A nanobody against ribosomal protein uS8

An arginine on a helix of the target is the most distinctive residue of this site, a long, positively charged side chain with a run of leucines just beyond it. The target is uS8, a protein of the small ribosomal subunit, here from Alphaproteobacteria, and the binder is a nanobody. All structures and outcomes below are computed by structure prediction rather than measured.

Target sequence: MVVTDTISDMLTTIRNGLLLSKEFVKTPSSKIKLNLLKILQEEGFIKSFKENEIKKGIKEIKIDLSYTNGKPAIKIISRISKPGRRVYSKLKDLPSYFKGYGVTIVTTSKGIMTDKKARLENLSGEILCQVF

Starting nanobody: QVQLQESGGGLVQAGGSLRLSCAASAASISTYNIGWYRQAPGKERAAAAAALTSGKLLAADSVKGRFTISRDNAKNTVYLQMNSLKPEDTAVYYCAAIPPEYLEADYWGQGTQVTVSS

This is the structural model for those sequences.
């Protein structure tokens, strides 16, 4: 049985779009994607995103990609936890990504947040992805 | 350290074809995404096509259907077949090796000039 990883699919869509210098990409909508994209926008990795209904009950997200001086705002984007291979971390085990320049995005009991916010709130959780 | 060398550029009439090669040495390219980029006079370098380690082939909208990228890991070489060339395809073409999940290349070739006359 093949385990579908919709977060990995979205991250790949973003990566491929950035490799080709596209202005935007589109991905099927889900709640976890919207929450993840909100963090990416707040951290300056994407310009914006908008959910649109393209058919009855079918929603899509348009993700406006961000570039600085013609280069992608995202330098590295990695999927860490996947269906069938969950990666969990305690506060003390959360790595300092790229000497503090990157962001580790985690899902916790209080929702999706950055590793910095999780440490401030004394939370642990599953590491979803890392972005730099 | 991977060293990349492009070849196959030149002068060609509009409607013609060229095949660019990007030969790698010093290390294998099998673990890199390989991109072809081009820089027209007075413009920024832009991606034209890429061959991903997954086997997926990407092409920019401006060249889709005309350019075909292929990878031969055994020969440590990537090719760009350019058909139906237009004057606006005139540029210096570069190949680049990009680590998986990265969006910036670690290594660049020296570039090869492609000139398409009308």
């Amino acid at each position: 049985m093949v385990v579908t990883d919709t977060i990995s699919d979205m991250l790949t869509t973003i990566r491929n779009g950035l490799l080709l210098s596209k202005e935007f990409v589109k991905t099927p909508s889900s709640k976890i994607k919207l929450n993840l994209l909100k963090i990416l926008q707040e951290e300056g990795f994407i310009k914006s995103f908008k959910e649109n209904e393209i058919k009855k009950g079918i929603k899509e997200i348009k993700i406006d990609l961000s570039y600085t001086n013609g280069k992608p705002a995202i330098k590295i984007i990695s999927r860490i936890s996947k269906p069938g291979r969950r990666v969990y971390s305690k506060l003390k085990d959360l790595p300092s990504y790229f000497k503090g320049y990157g962001v580790t995005i985690v899902t916790t009991s209080k929702g999706i947040m950055t590793d910095k916010k999780a440490r401030l709130e004394n939370l642990s959780g599953e590491i979803l992805c890392q972005v730099f | 350290q991977v060293q990349l060398q492009e070849s196959g550029g030149g002068l060609v009439q509009a409607g013609g074809s060229l095949r660019l090669s990007c030969a790698a040495s010093a290390a294998s390219i099998s673990t890199y995404n390989i991109g072809w980029y081009r820089q027209a006079p007075g413009k920024e370098r832009a991606a034209a096509a890429a061959a991903l380690t997954s086997g997926k082939l990407l092409a920019a909208d401006s060249v889709k259907g005309r350019f075909t990228i292929s990878r031969d890991n055994a020969k440590n070489t990537v090719y760009l077949q350019m058909n139906s060339l237009k004057p606006e395809d005139t540029a210096v073409y570069y190949c680049a090796a990009i680590p998986p999940e990265y969006l910036e290349a670690d290594y660049w070739g020296q570039g090869t000039q492609v000139t398409v006359s009308s």

Residues are numbered sequentially along each chain, with no antibody numbering scheme. The target offers a helical patch (R15, N16, L18, L19, L20), a strand (K75 to S78) and the loop before it (K71, P72, I74). The binder's CDR3 lies along the strand, with E101 and L103 making backbone hydrogen bonds to it and Y102 between them. Binder L58 in CDR2 and A47 in the framework rest on the helix. Each candidate is built from the current lead, initially this starting design, and compared with it.

E101W: a worse binder, by prediction. The binder's CDR3 glutamate lies against target R15 and S78, hydrogen bonds to S78 and pairs its backbone with target I77. Tryptophan only brushes this region and keeps neither hydrogen bond. A bulky ring seems a poor substitute for an acid beside an arginine and a serine, and E101 stays.

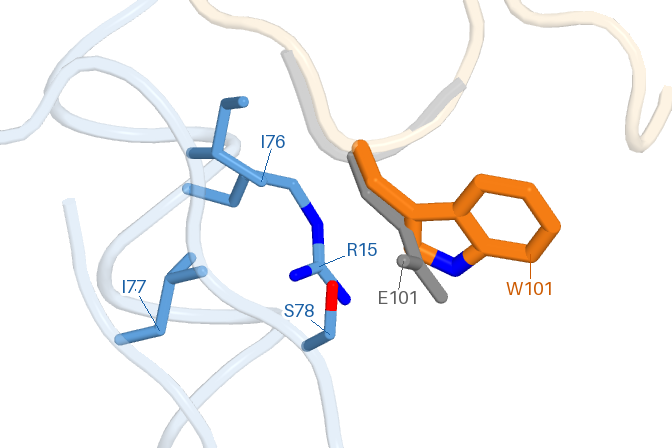
E101W beside target R15, I76, I77 and S78, with the old side chain gray, the new one orange and target residues blue. The close-ups each come from a single predicted structure, whose polar contacts are dashed; the text counts only contacts that most of the models share.

In the presence of E104D, predicted binding appears diminished. This CDR3 glutamate only grazes target K71 and K75, yet with aspartate the binder has no reliable placement. The shorter acid may reach those lysines less well, though such light contacts do not really explain the result. The current lead keeps E104.

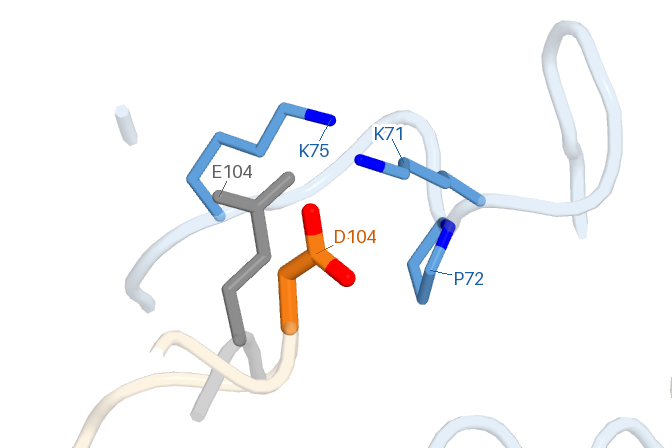
E104D with target K71, P72 and K75.

Together, L58P and L103F greatly weaken predicted affinity. In the current lead, binder L58 rests on target N16 and L20, while L103 nestles among target R15, L18, L19, P72, I74 and K75. The variant cannot be positioned with confidence. Proline may distort CDR2 and phenylalanine may crowd the pocket, but the two effects cannot be separated. Neither is kept.

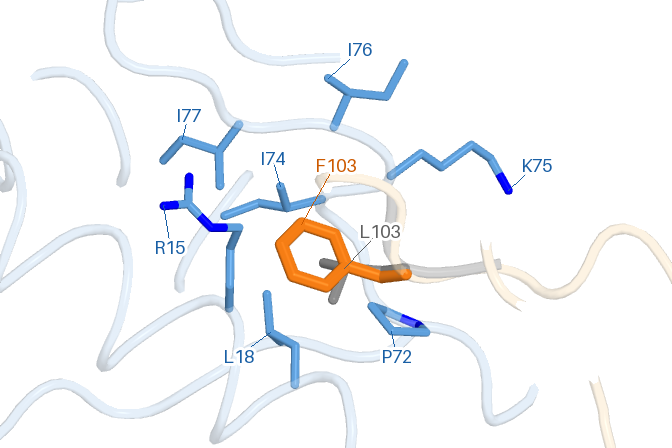
L103F among target R15, L18, P72 and I74 to I77.

The pairing of L58P with L103E strongly destabilizes the modelled complex. Both leucines again give up their contacts, with no dependable arrangement to replace them. A charge at binder position 103 would be costly to bury against target L18, L19 and I74. However, the proline is shared with the previous candidate and could account for both results. The pair is dropped.

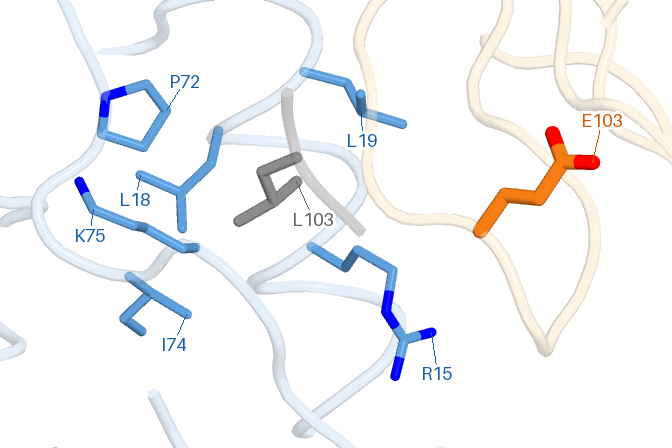
L103E, laid onto the earlier pose, with target R15, L18, L19, P72, I74 and K75.

Introduced into this binder, E101T and L103D are a large predicted setback. They alter both CDR3 residues that pair with the target's strand, and the docking becomes uncertain. Threonine removes the acid near target R15, while aspartate puts one in a mostly nonpolar hollow. Either could be responsible, and the starting design remains the current lead.

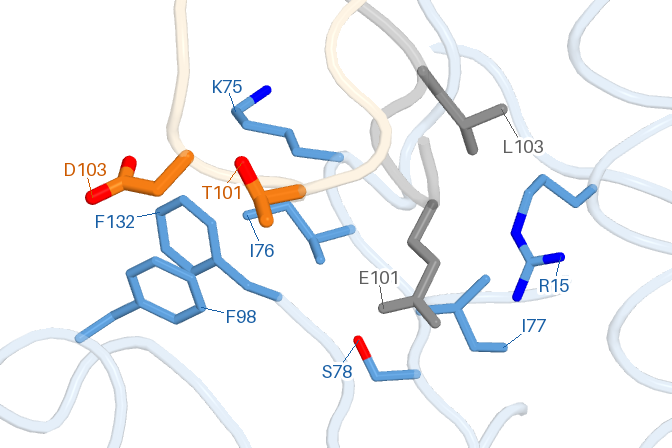
L103D and E101T, laid onto the earlier pose, near target R15 and K75 to S78.

Y102H: a better binder in the prediction. The CDR3 tyrosine leans on target I76, and histidine does the same. A smaller, more polar ring evidently serves here, perhaps because the position is partly exposed, but the unchanged contact does not explain the gain. Y102H enters the current lead.

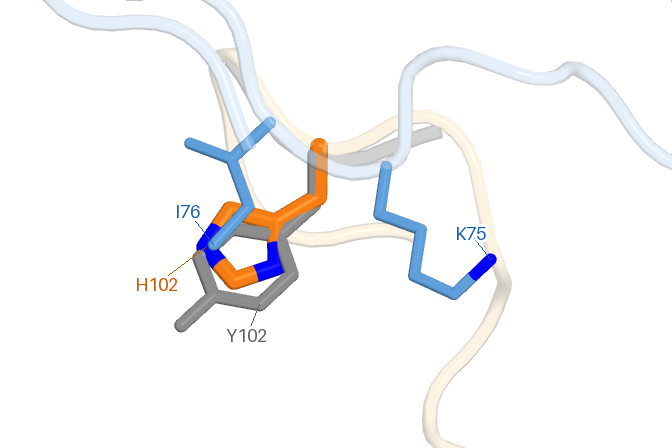
Y102H next to target K75 and I76.

With L103I, modelled binding appears enhanced. Isoleucine keeps the backbone hydrogen bond to target K75 and the contacts with R15, L18 and P72, and it exchanges L19 for I74, which the leucine does not reach in the current lead. Elsewhere, binder A47 and A50 settle onto target L19, and binder E104 onto target P72. Isoleucine branches close to the backbone and suits an extended strand, so it may seat the whole binder more snugly. It is carried forward.

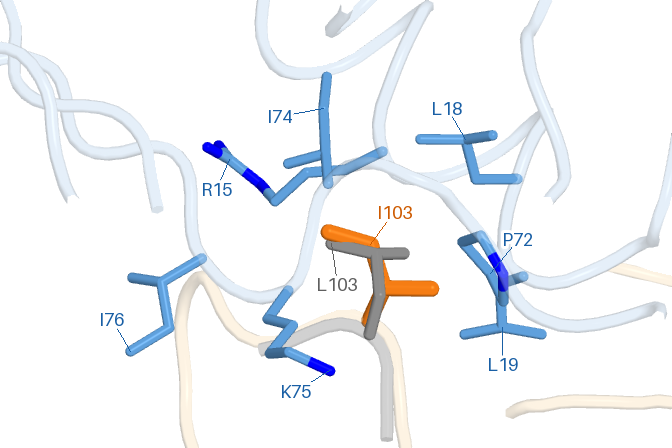
L103I among target R15, L18, L19, P72 and I74 to I76.

The combination of E101D and D106A improves predicted affinity. At binder position 101, the shorter acid forms a salt bridge with target R15, where glutamate merely lay against it, and the hydrogen bonds to I77 and S78 survive. Binder position 106, also in CDR3, has no lasting target contact before or after. The salt bridge is the likelier cause, but neither substitution is tested alone. Both join the current lead.

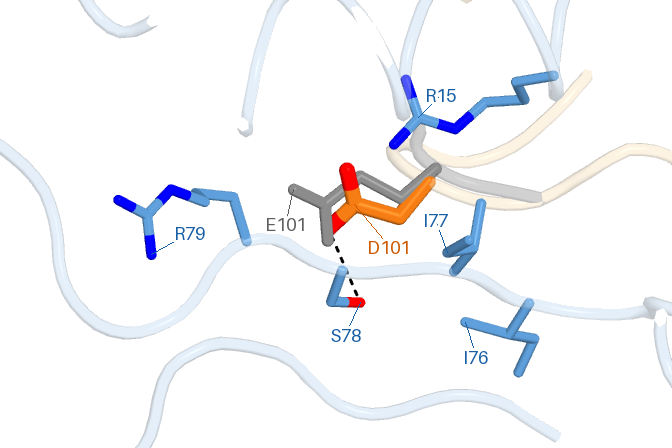
E101D with target R15 and I76 to R79.

L52S leaves the modelled complex about as stable as before. This CDR2 leucine only skims target N16, and serine makes no persistent contact. Losing a nonpolar side chain at the rim apparently costs little when it covers so little of the target. With nothing gained, L52 stays.

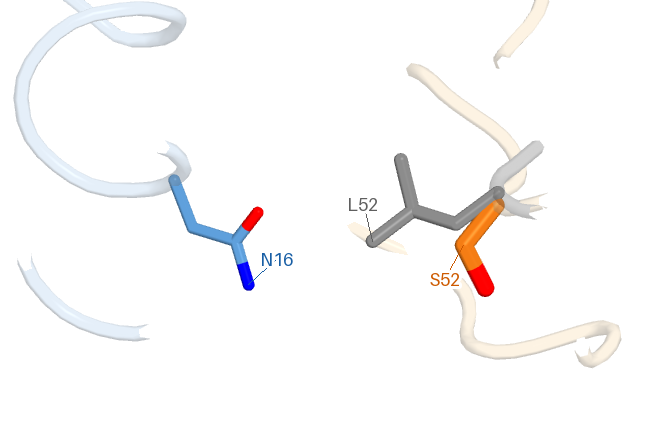
L52S near target N16.

Introduced into the current lead, I103M is a major setback for predicted binding. Methionine touches the same target residues as the CDR3 isoleucine and keeps the backbone bond to K75. The differences lie elsewhere: binder A50 leaves target L19, and binder L58 picks up target L20. A longer, more flexible side chain may shift how the binder sits, which suggests that shape matters here as well as hydrophobicity. I103 is retained.

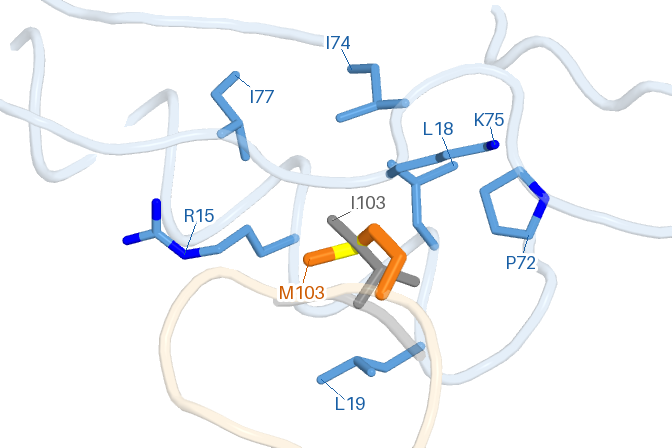
I103M among target R15, L18, L19, P72, I74, K75 and I77.

D101F with I103D: a far worse binder, as computed. The candidate reverses the chemistry of these CDR3 positions, setting a nonpolar ring where an acid meets target R15 and S78, and an acid where isoleucine meets target L18 and I74. No trustworthy binding geometry emerges. Both changes look mismatched, though their shares are unknown, and neither is adopted.

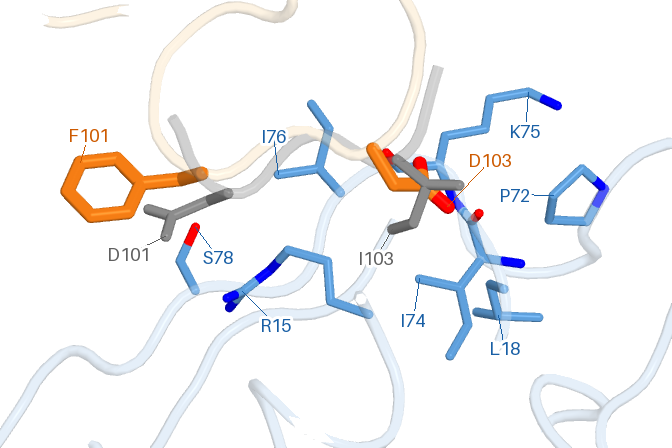
I103D and D101F, laid onto the earlier pose, with target R15, L18, P72, I74 to I76 and S78.

In the presence of D101G, computed binding appears diminished. Glycine preserves the backbone hydrogen bond to target I77, but the salt bridge to R15 and the contacts with S78 go with the side chain. Backbone pairing seems able to hold CDR3 in place, while the aspartate adds to the predicted strength. Glycine's flexibility may also cost something. D101 stays.

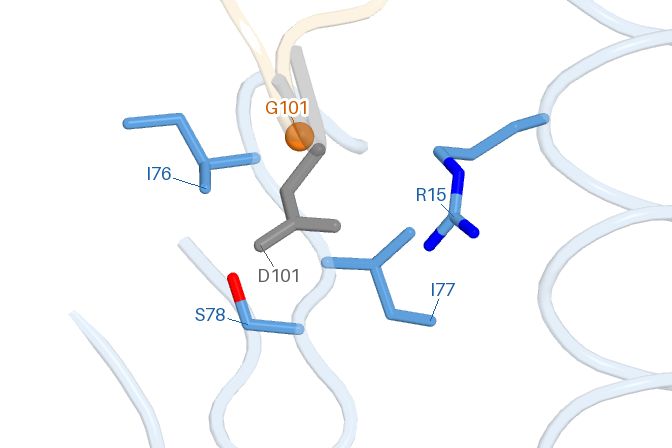
D101G beside target R15, I76, I77 and S78.

L52R and H102G together sharply weaken predicted affinity. The binder adopts a different pose. Its CDR2 arginine, replacing a leucine that skims target N16, forms a salt bridge with target E43, hydrogen bonds to the backbone of target E43 and Y101, and lies on target F45. In CDR3, glycine loses the histidine's contact with target I76 and only grazes K75. Attractive new contacts need not make a better complex, and either substitution could drive the move. Both are discarded.

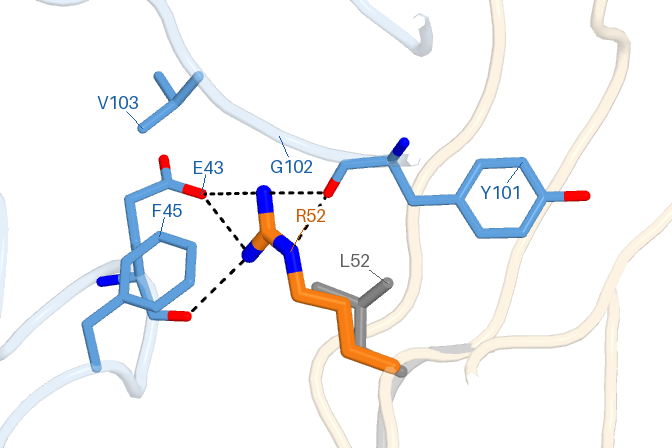
L52R, with the old binder laid onto the new pose, near target E43, F45, Y101, G102 and V103.

A50G greatly destabilizes the predicted complex. The methyl group of this CDR2 alanine sits on target L19, and glycine has no stable contact. Binder L58 gains target L20, the same exchange seen with I103M. The parallel suggests that covering L19 is worth more than reaching L20, although glycine could also loosen the binder's backbone. A50 is kept.

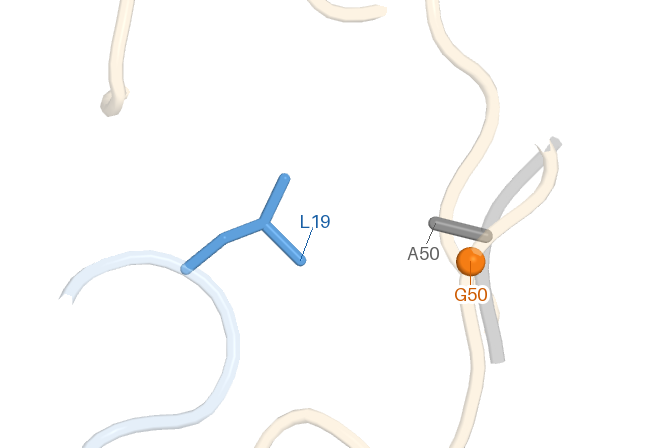
A50G beside target L19.

Placed in this binder, L58F is a large setback for modelled binding. The CDR2 leucine lies against target N16, and so does phenylalanine. The contacts do not account for the drop; possibly the rigid ring is harder to accommodate against the helix. The current lead keeps L58.

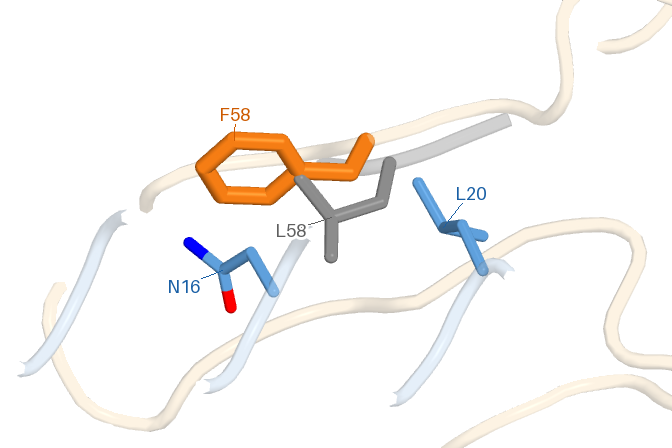
L58F with target N16 and L20.

I98D: a much worse binder, by prediction. In the current lead this CDR3 isoleucine joins binder A47 and A50 in covering target L19. With aspartate, the binder's position is no longer well defined. A carboxylate probably cannot make up for shedding water against a leucine, and it may also disturb the CDR3 loop. I98 stays.

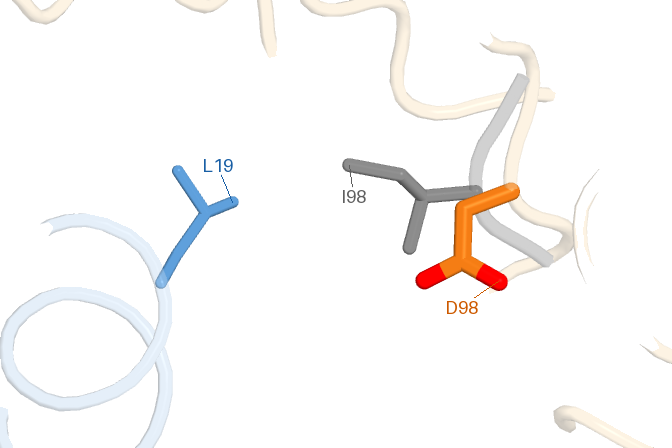
I98D, laid onto the earlier pose, beside target L19.

With T31D and D101G, predicted binding appears diminished. Binder position 31, in CDR1, makes no sustained target contact with either side chain. Glycine at binder position 101 again keeps only the backbone bond to target I77, losing R15 and S78. The outcome resembles that of D101G alone, so the distant acid offers no evident compensation. Neither is carried forward.

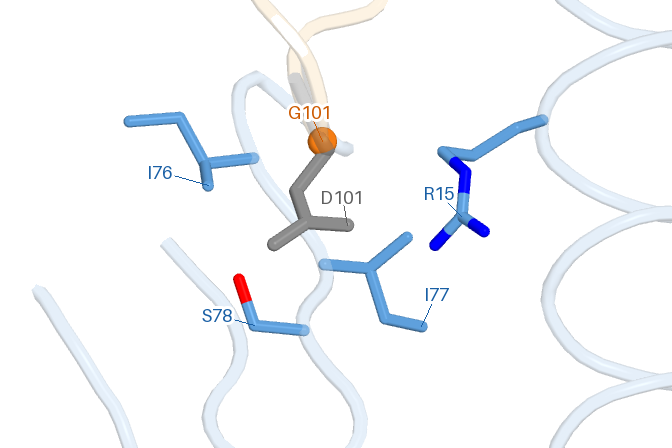
D101G, from the candidate also carrying T31D, with target R15, I76, I77 and S78.

The best design overall carries E101D, Y102H, L103I and D106A. It is predicted to bind far better than the start, and its interface is modelled with confidence.

Final nanobody: QVQLQESGGGLVQAGGSLRLSCAASAASISTYNIGWYRQAPGKERAAAAAALTSGKLLAADSVKGRFTISRDNAKNTVYLQMNSLKPEDTAVYYCAAIPPDHIEAAYWGQGTQVTVSS

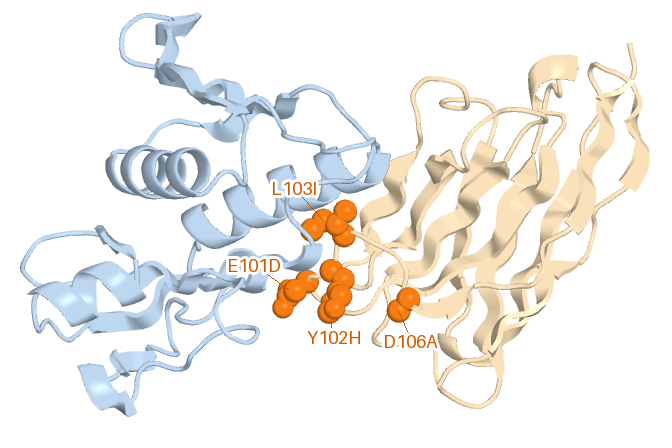
The whole final complex, with the target pale blue, the binder pale orange and side chains that differ from the start as orange spheres.

For this target, the predictions favor a CDR3 that pairs its backbone with target K75 and I77 and presents a distinct kind of side chain at each step. Binder position 101 suits a short acid, able to reach target R15 and S78; tryptophan and glycine both fare worse than the acids they replace. Position 102 suits a ring against target I76, with histidine preferred to tyrosine. Position 103 suits a compact, branched hydrophobe among target R15, L18, P72, I74 and K75, with isoleucine ahead of leucine and well ahead of methionine. At position 104, glutamate is favored over aspartate.

On the helix, the predictions favor keeping target L19 covered by the binder's nonpolar A47, A50 and I98, with leucine at binder position 58 against target N16. Binder position 52 tolerates serine. The changes to avoid are glycine at 50, phenylalanine at 58 and an acid at 98. Proline at 58, acids or phenylalanine at 103, arginine at 52 and glycine at 102 also merit caution, though they appear only in paired substitutions.